User: The target is a ClbS/DfsB family four-helix bundle protein from Chloroflexota: MAKQTSKEQLLKDIHIERRRLEKRLATLRKEEMILPGVTGTWSVKDILAHLSAWERLFLDWCSTGLNGLMPEISPVGMKRKTIDALNQQIFKQNQGRDLADVFTEFYASYQEVMTVIGSIPEEDMFTRSRFTWTGPLILADYIAGNTCNHYAWANAQIKKYVKKASEDLGKNMQID

The starting design is a 66-residue minibinder: MSKEEEEEEEIKALIRLWGYMPRDSDLFDFLRKRFLNKDDDEYNERFERILKEFQKEDDDDRRRRR

Co-folded model of the target and the binder:
């Protein structure tokens, strides 16, 4: 998917990738969504909780950063090991949550992100160095990274897992 | 900072932004599919070189944890 160059295109891409993910989720049984191993040790439920947690972090960045201040947990200078530790913390904190609660948050965090994005002027999204906390990237990069690109990643992981599970089932039925 | 150095810092920041995905995923293949599909061979070569550096660092880190 090409990098977005307008707010209109970015909003369209977010909607497209979100709908693709939701459509894929609708094909799964609830029992399937809690099984580990979709990506690494994560279940579908774990992936959804991960998406929401990063949307909430993005909202936190916006609540401070759109006013010109530096967010307490800033994406500028985050190193791979710090991100890995945060991802593990998110995973552990959400392991015990019911699937229904994860889905409630999945929709709630998305709606809040879309509300905030809708309020951001296009110039603020695409102007280099508009905000210090975005470092060498534009705000649109962080928007896409926490929405459409993240949803596309999630959909790809689930699609790959479902395809492999279907192939394994076909092999087992062929075994006498 | 030269334009080439600015682009490299942008690419590094972009890859770090995507690092919030789990290490055990096909992250680097996904990043290639998402970003290497541009009509700019110089950019793609630069992106691939930097991505491979991140991938090597990730592989080395996993060895240390064992």
């Amino acid at each position: 998917m090409a990098k977005q160059t307008s707010k209109e295109q970015l909003l369209k891409d977010i909607h497209i990738e979100r709908r693709r993910l939701e459509k894929r989720l609708a094909t799964l049984r609830k029992e399937e969504m809690i099984l580990p191993g979709v990506t690494g040790t994560w279940s579908v439920k774990d992936i959804l909780a991960h998406l929401s947690a990063w949307e909430r972090l993005f909202l936190d960045w916006c609540s401070t950063g759109l006013n010109g201040l530096m967010p307490e947990i800033s994406p500028v200078g985050m190193k791979r090991k710090t991100i890995d530790a945060l991802n593990q913390q998110i995973f552990k904190q959400n392991q015990g949550r019911d699937l229904a609660d994860v889905f409630t948050e999945f929709y709630a965090s998305y709606q809040e992100v879309m509300t905030v994005i809708g309020s951001i002027p296009e110039e603020d999204m695409f102007t280099r160095s508009r905000f210090t906390w975005t470092g060498p990237l534009i705000l649109a990069d962080y928007i896409a990274g926490n929405t459409c690109n993240h949803y596309a990643w999630a959909n790809a992981q689930i699609k790959k897992y479902v395809k492999k599970a279907s192939e394994d089932l076909g092999k087992n039925m062929q075994i006498d | 900072m030269s334009k080439e150095e600015e682009e490299e810092e942008e690419i590094k920041a972009l890859i770090r932004l995507w690092g919030y995905m789990p290490r055990d995923s096909d992250l680097f293949d996904f990043l290639r599919k998402r970003f290497l599909n541009k009509d700019d061979d110089e950019y793609n070569e630069r992106f691939e070189r930097i991505l491979k550096e991140f991938q090597k660092e990730d592989d080395d880190d996993r060895r240390r944890r064992r």

Where do they meet?

Reply: The binder's first helix runs from the target's Pro136 and Leu137 toward its His50 and Trp54. The following loop and helix cover the target's Trp153, with salt bridges around the edges. All structures and outcomes here are computed by a structural model and remain unverified by measurement.

User: The first round makes E10Q and K38L in the binder. What happens?

Reply: The pair is predicted to be harmless but no help, so the starting design remains the parent, the best so far. Gln10 gives up a salt bridge to the target's Arg128 and rests against its Pro136. Leu38 grazes the target's Met1, where lysine had no lasting contact.

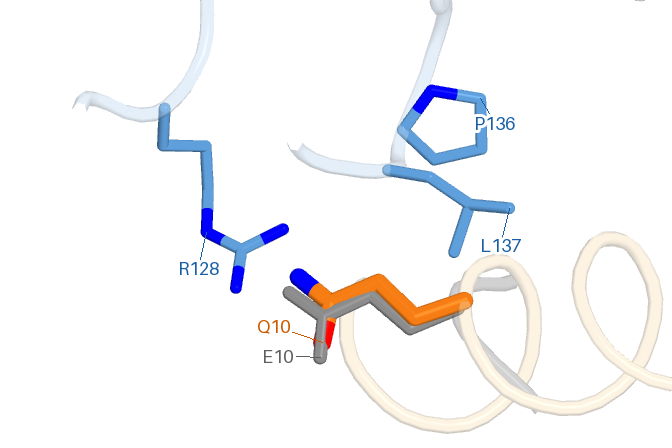
E10Q near Arg128, Pro136 and Leu137, with the old side chain gray, the new one orange and target residues blue. These views use one predicted model apiece and draw its polar contacts as dashes; some don't hold up in repeat predictions, and the text doesn't count them.

User: What about A13W with R23E?

Reply: Predicted binding is weaker, and both edits are dropped. Ala13 fits against the target's Pro136 and Leu137, while Arg23 pairs with its Asp84. The edited binder cannot be placed reliably, so its contacts are unknown. Tryptophan might crowd the site, or glutamate might repel that aspartate.

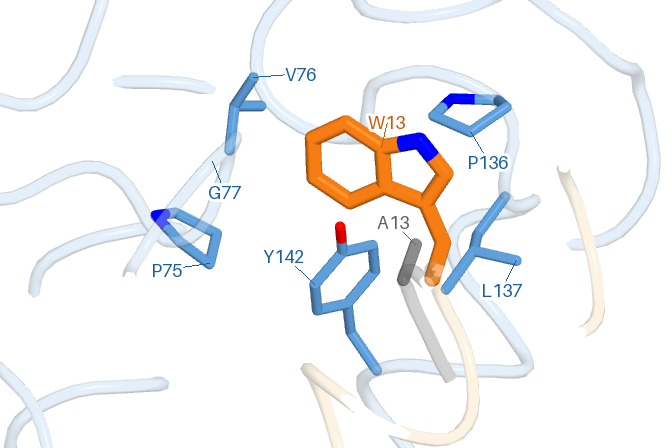
A13W with the target's Pro136, Leu137 and Tyr142.

User: And G19F?

Reply: The calculation favors it, making this the new parent. Gly19, in the first helix, only skims the target, whereas phenylalanine lies against the target's Arg80 and Ile83. The ring probably covers nonpolar surface that glycine leaves bare. The binder's Tyr20 also shifts from the target's Gly145 and His150 toward its Trp61.

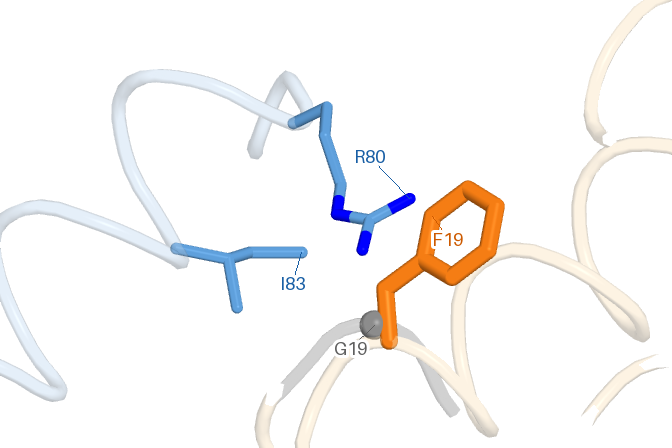
G19F with the target's Arg80 and Ile83.

User: How does Y20E fare next door?

Reply: It scores level with the parent, which keeps tyrosine. Glu20 loses the ring's contacts with the target's Trp61 and Ile83, but still meets its Trp54 and forms a hydrogen bond to its Asn146. The backbone hydrogen bonds to the target's His50 and Asn87 survive, which may explain the tolerance.

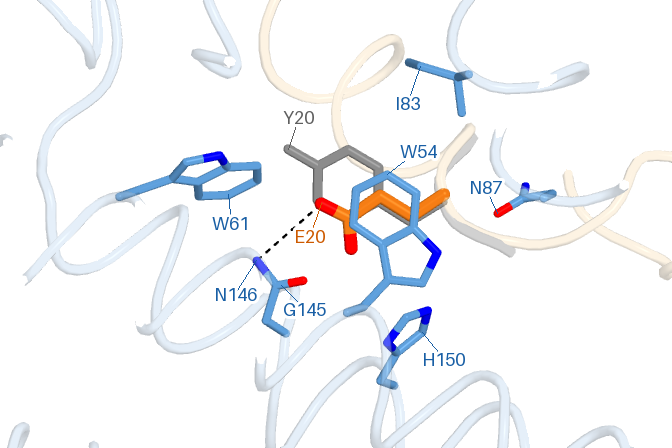
Y20E among the target's Trp54, Trp61, Asn87 and Asn146.

User: What does E10W do?

Reply: Predicted binding is essentially unchanged, and Glu10 stays. Tryptophan trades the salt bridge with the target's Arg128 for contact with its Leu137, while the binder's Leu14 loses touch with that leucine. Together with the glutamine variant, this suggests the bridge is dispensable.

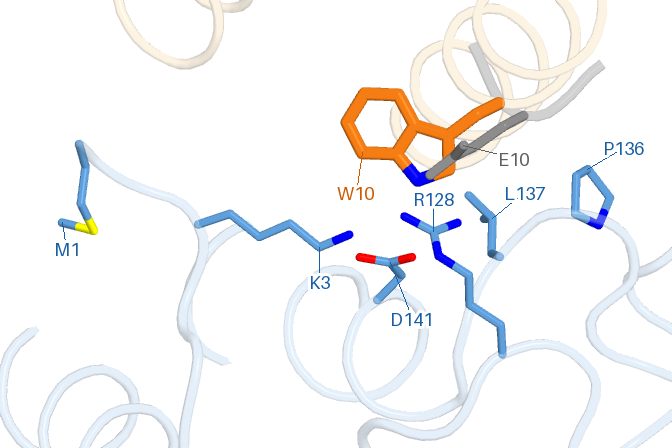
E10W with the target's Arg128, Pro136 and Leu137.

User: And D26S, in the second helix?

Reply: The edit is predicted to be harmless, without earning a place. Serine loses the salt bridge to the target's Lys160 and finds no regular partner. Water competes for exposed charges, so this pair may be worth little.

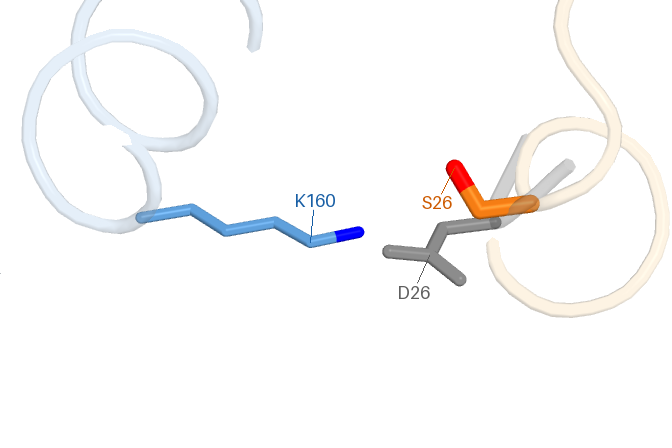
D26S with the target's Lys160.

User: What about L36H?

Reply: The calculation is indifferent, and the parent stands. Neither leucine nor histidine at this loop position holds on to the target, so the change in polarity probably goes unfelt.

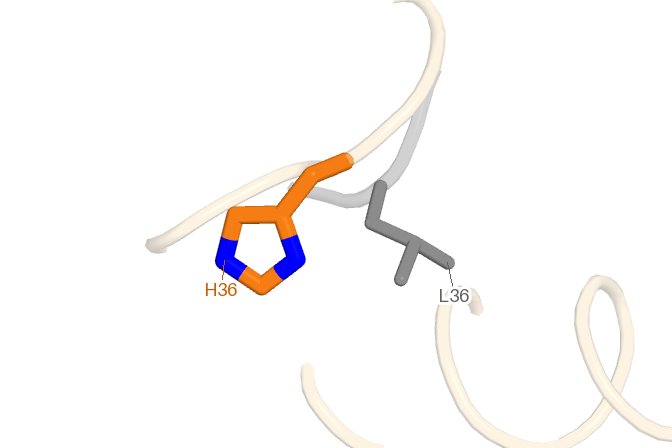
L36H, with no target residue near enough to draw.

User: How does M21L do?

Reply: It scores above the parent and is carried forward. Met21, in the loop after the first helix, touches the target's His150 and Trp153. Leucine keeps only the tryptophan, while the binder's Tyr20 returns to the target's His150 and hydrogen bonds to its Gly145 backbone. A shorter, less flexible side chain may fit this aromatic surface more neatly.

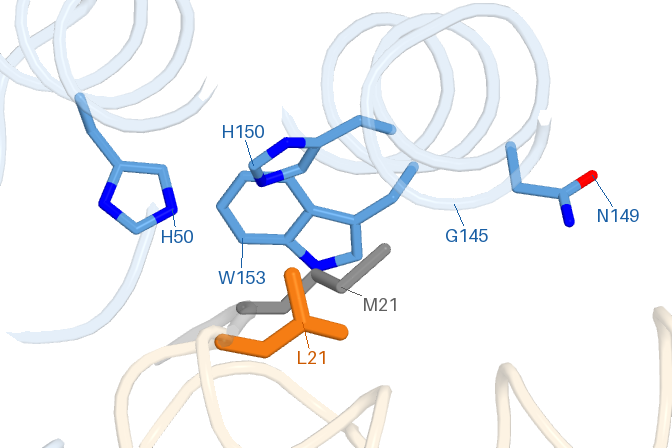
M21L with the target's His150 and Trp153.

User: And F19Y?

Reply: Predicted binding holds steady, so Phe19 stays. In this parent, phenylalanine leans on the target's Arg80; tyrosine does too and also reaches its Ile83. The shared ring seems to be what matters, as the hydroxyl gains no hydrogen bond to the target.

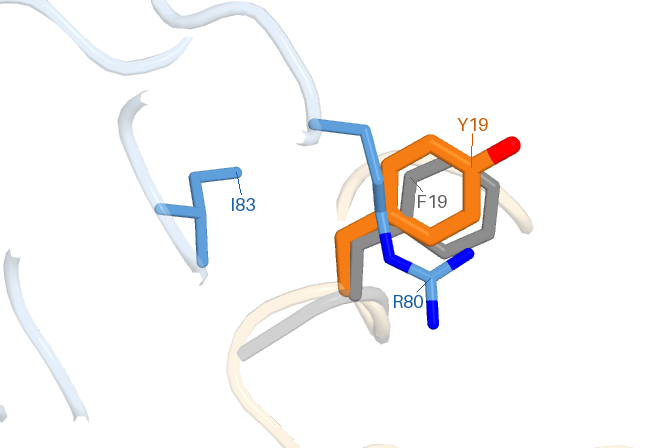
F19Y with the target's Arg80 and Ile83.

User: What comes of W18F with F35V?

Reply: Together they are predicted to be helpful, and both enter the parent. Phe18 lies against the target's Asn149, as tryptophan did. Val35, ending the second helix, gives up contact with the target's Ala2. The binder's Tyr20 moves back toward the target's Trp61 and Ile83. These contacts do not clearly explain the gain, and neither edit can be credited alone.

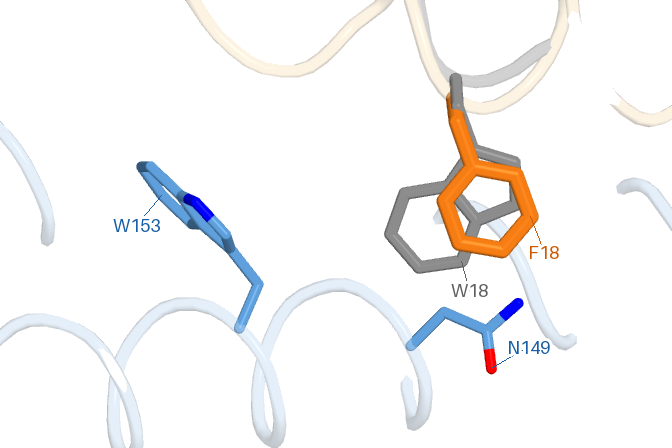
W18F with the target's Asn149 and Trp153.

User: What about R46T, in the third helix?

Reply: It scores alongside the parent and is left out. Neither residue engages the target consistently, so the lost charge probably matters little.

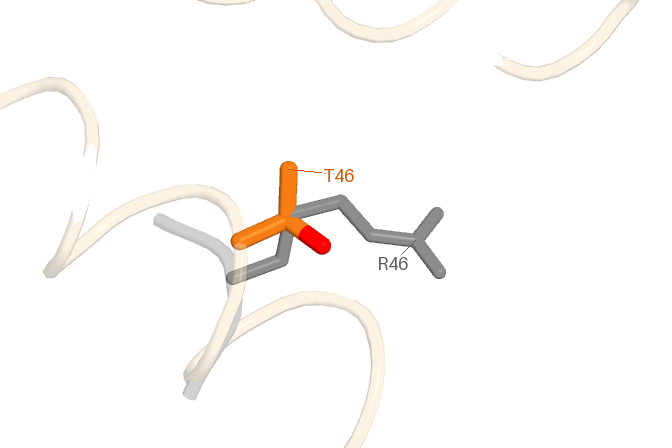
R46T, with no target residue close enough to show.

User: And L36K?

Reply: Predicted binding is about the same, so Leu36 remains. Lysine brushes the target's Met1 and Ala2, and the binder's Lys33 and Arg34 gain backbone hydrogen bonds to that methionine. Chain ends are often mobile, which may limit the value of such contacts.

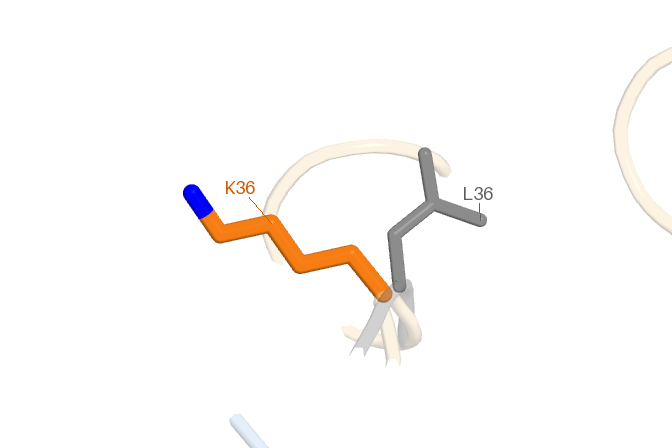
L36K, shown without target residues because none is close enough.

User: What does Y20P do?

Reply: The calculation disfavors it, and Tyr20 is retained. Proline keeps the backbone hydrogen bonds to the target's His50 and Asn87 but no longer reaches its Trp61 or Asn146. The binder's Asp26 also loses a hydrogen bond to the target's Gln157. Glutamate was tolerated here in an earlier parent, so losing the aromatic ring is unlikely to be the whole cause. Proline's short reach or rigid backbone may be responsible.

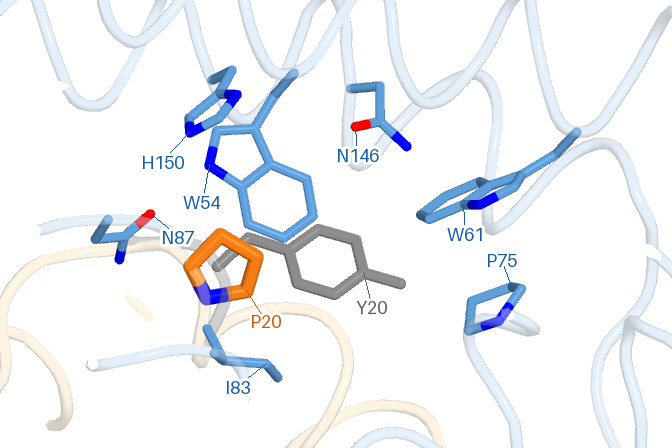
Y20P among the target's Trp54, Trp61, Asn87 and Asn146.

User: How about E9A with L17R?

Reply: Predicted binding is much weaker, and neither is kept. Binder position 9 only grazes the target's Pro136, before and after. Leu17 nestles against the target's Leu137, Asp141 and Tyr142; arginine leaves the aspartate and extends to the target's Trp61, forming no salt bridge. An unpaired charge in these largely nonpolar surroundings is the likelier cause, though the edits are not tested separately.

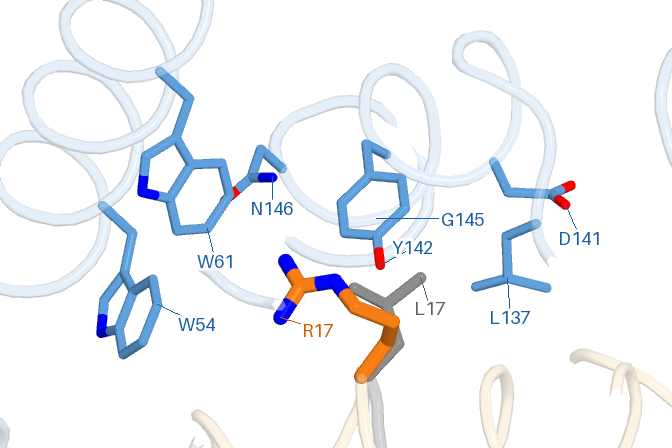
L17R with the target's Trp61, Leu137, Asp141 and Tyr142.

User: And K38P?

Reply: It is predicted to be harmless but brings no gain, so the parent is unchanged. Neither residue in this loop has a persistent target partner. Nearby, the binder's Arg34 shifts from the target's Asn149 toward its Ala152, apparently at no net cost.

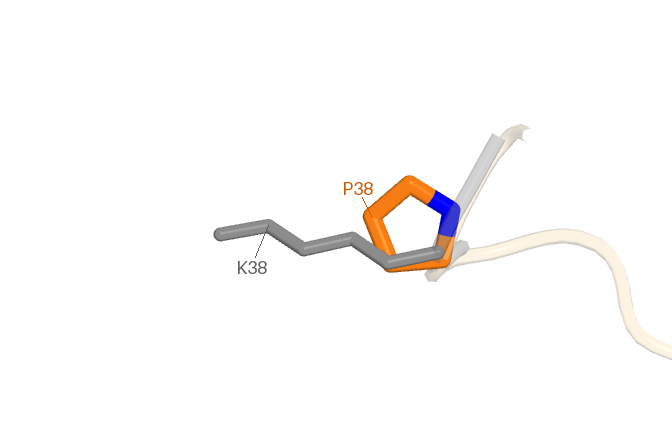
K38P, with no target residue within drawing distance.

User: Which design is best overall?

Reply: The one carrying W18F, G19F, M21L and F35V. It scores far above the start, with a confidently predicted interface.

Its sequence is: MSKEEEEEEEIKALIRLFFYLPRDSDLFDFLRKRVLNKDDDEYNERFERILKEFQKEDDDDRRRRR

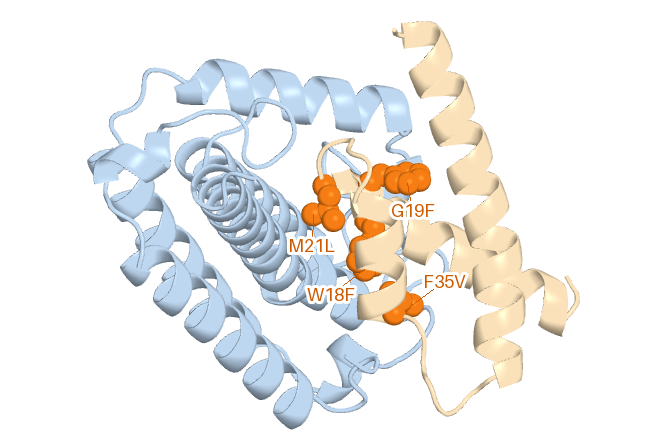
The final complex, with the target pale blue, the binder pale orange and side chains that differ from the start as orange spheres.

User: What does this target want from a binder?

Reply: The predictions favor a mostly nonpolar stretch at binder positions 17 to 22. That means an aromatic ring at 19 against the target's Arg80, leucine at 21 against its Trp153, and probably leucine at 17 beside its Leu137 and Tyr142. Phenylalanine at 18 is favored together with valine at 35. Position 20 offers its backbone to the target's His50 and Asn87 and accepts tyrosine or glutamate. The binder's Pro22 and Phe30 also cover the target's Trp153, and its Arg34 bonds to the target's Glu17 and Asn149, but these are untested.

The calculation disfavors proline at 20, tryptophan at 13 combined with glutamate at 23, and especially arginine at 17 combined with alanine at 9. The salt bridges from binder positions 10 and 26 appear optional, and positions 36, 38 and 46 tolerate the edits tried.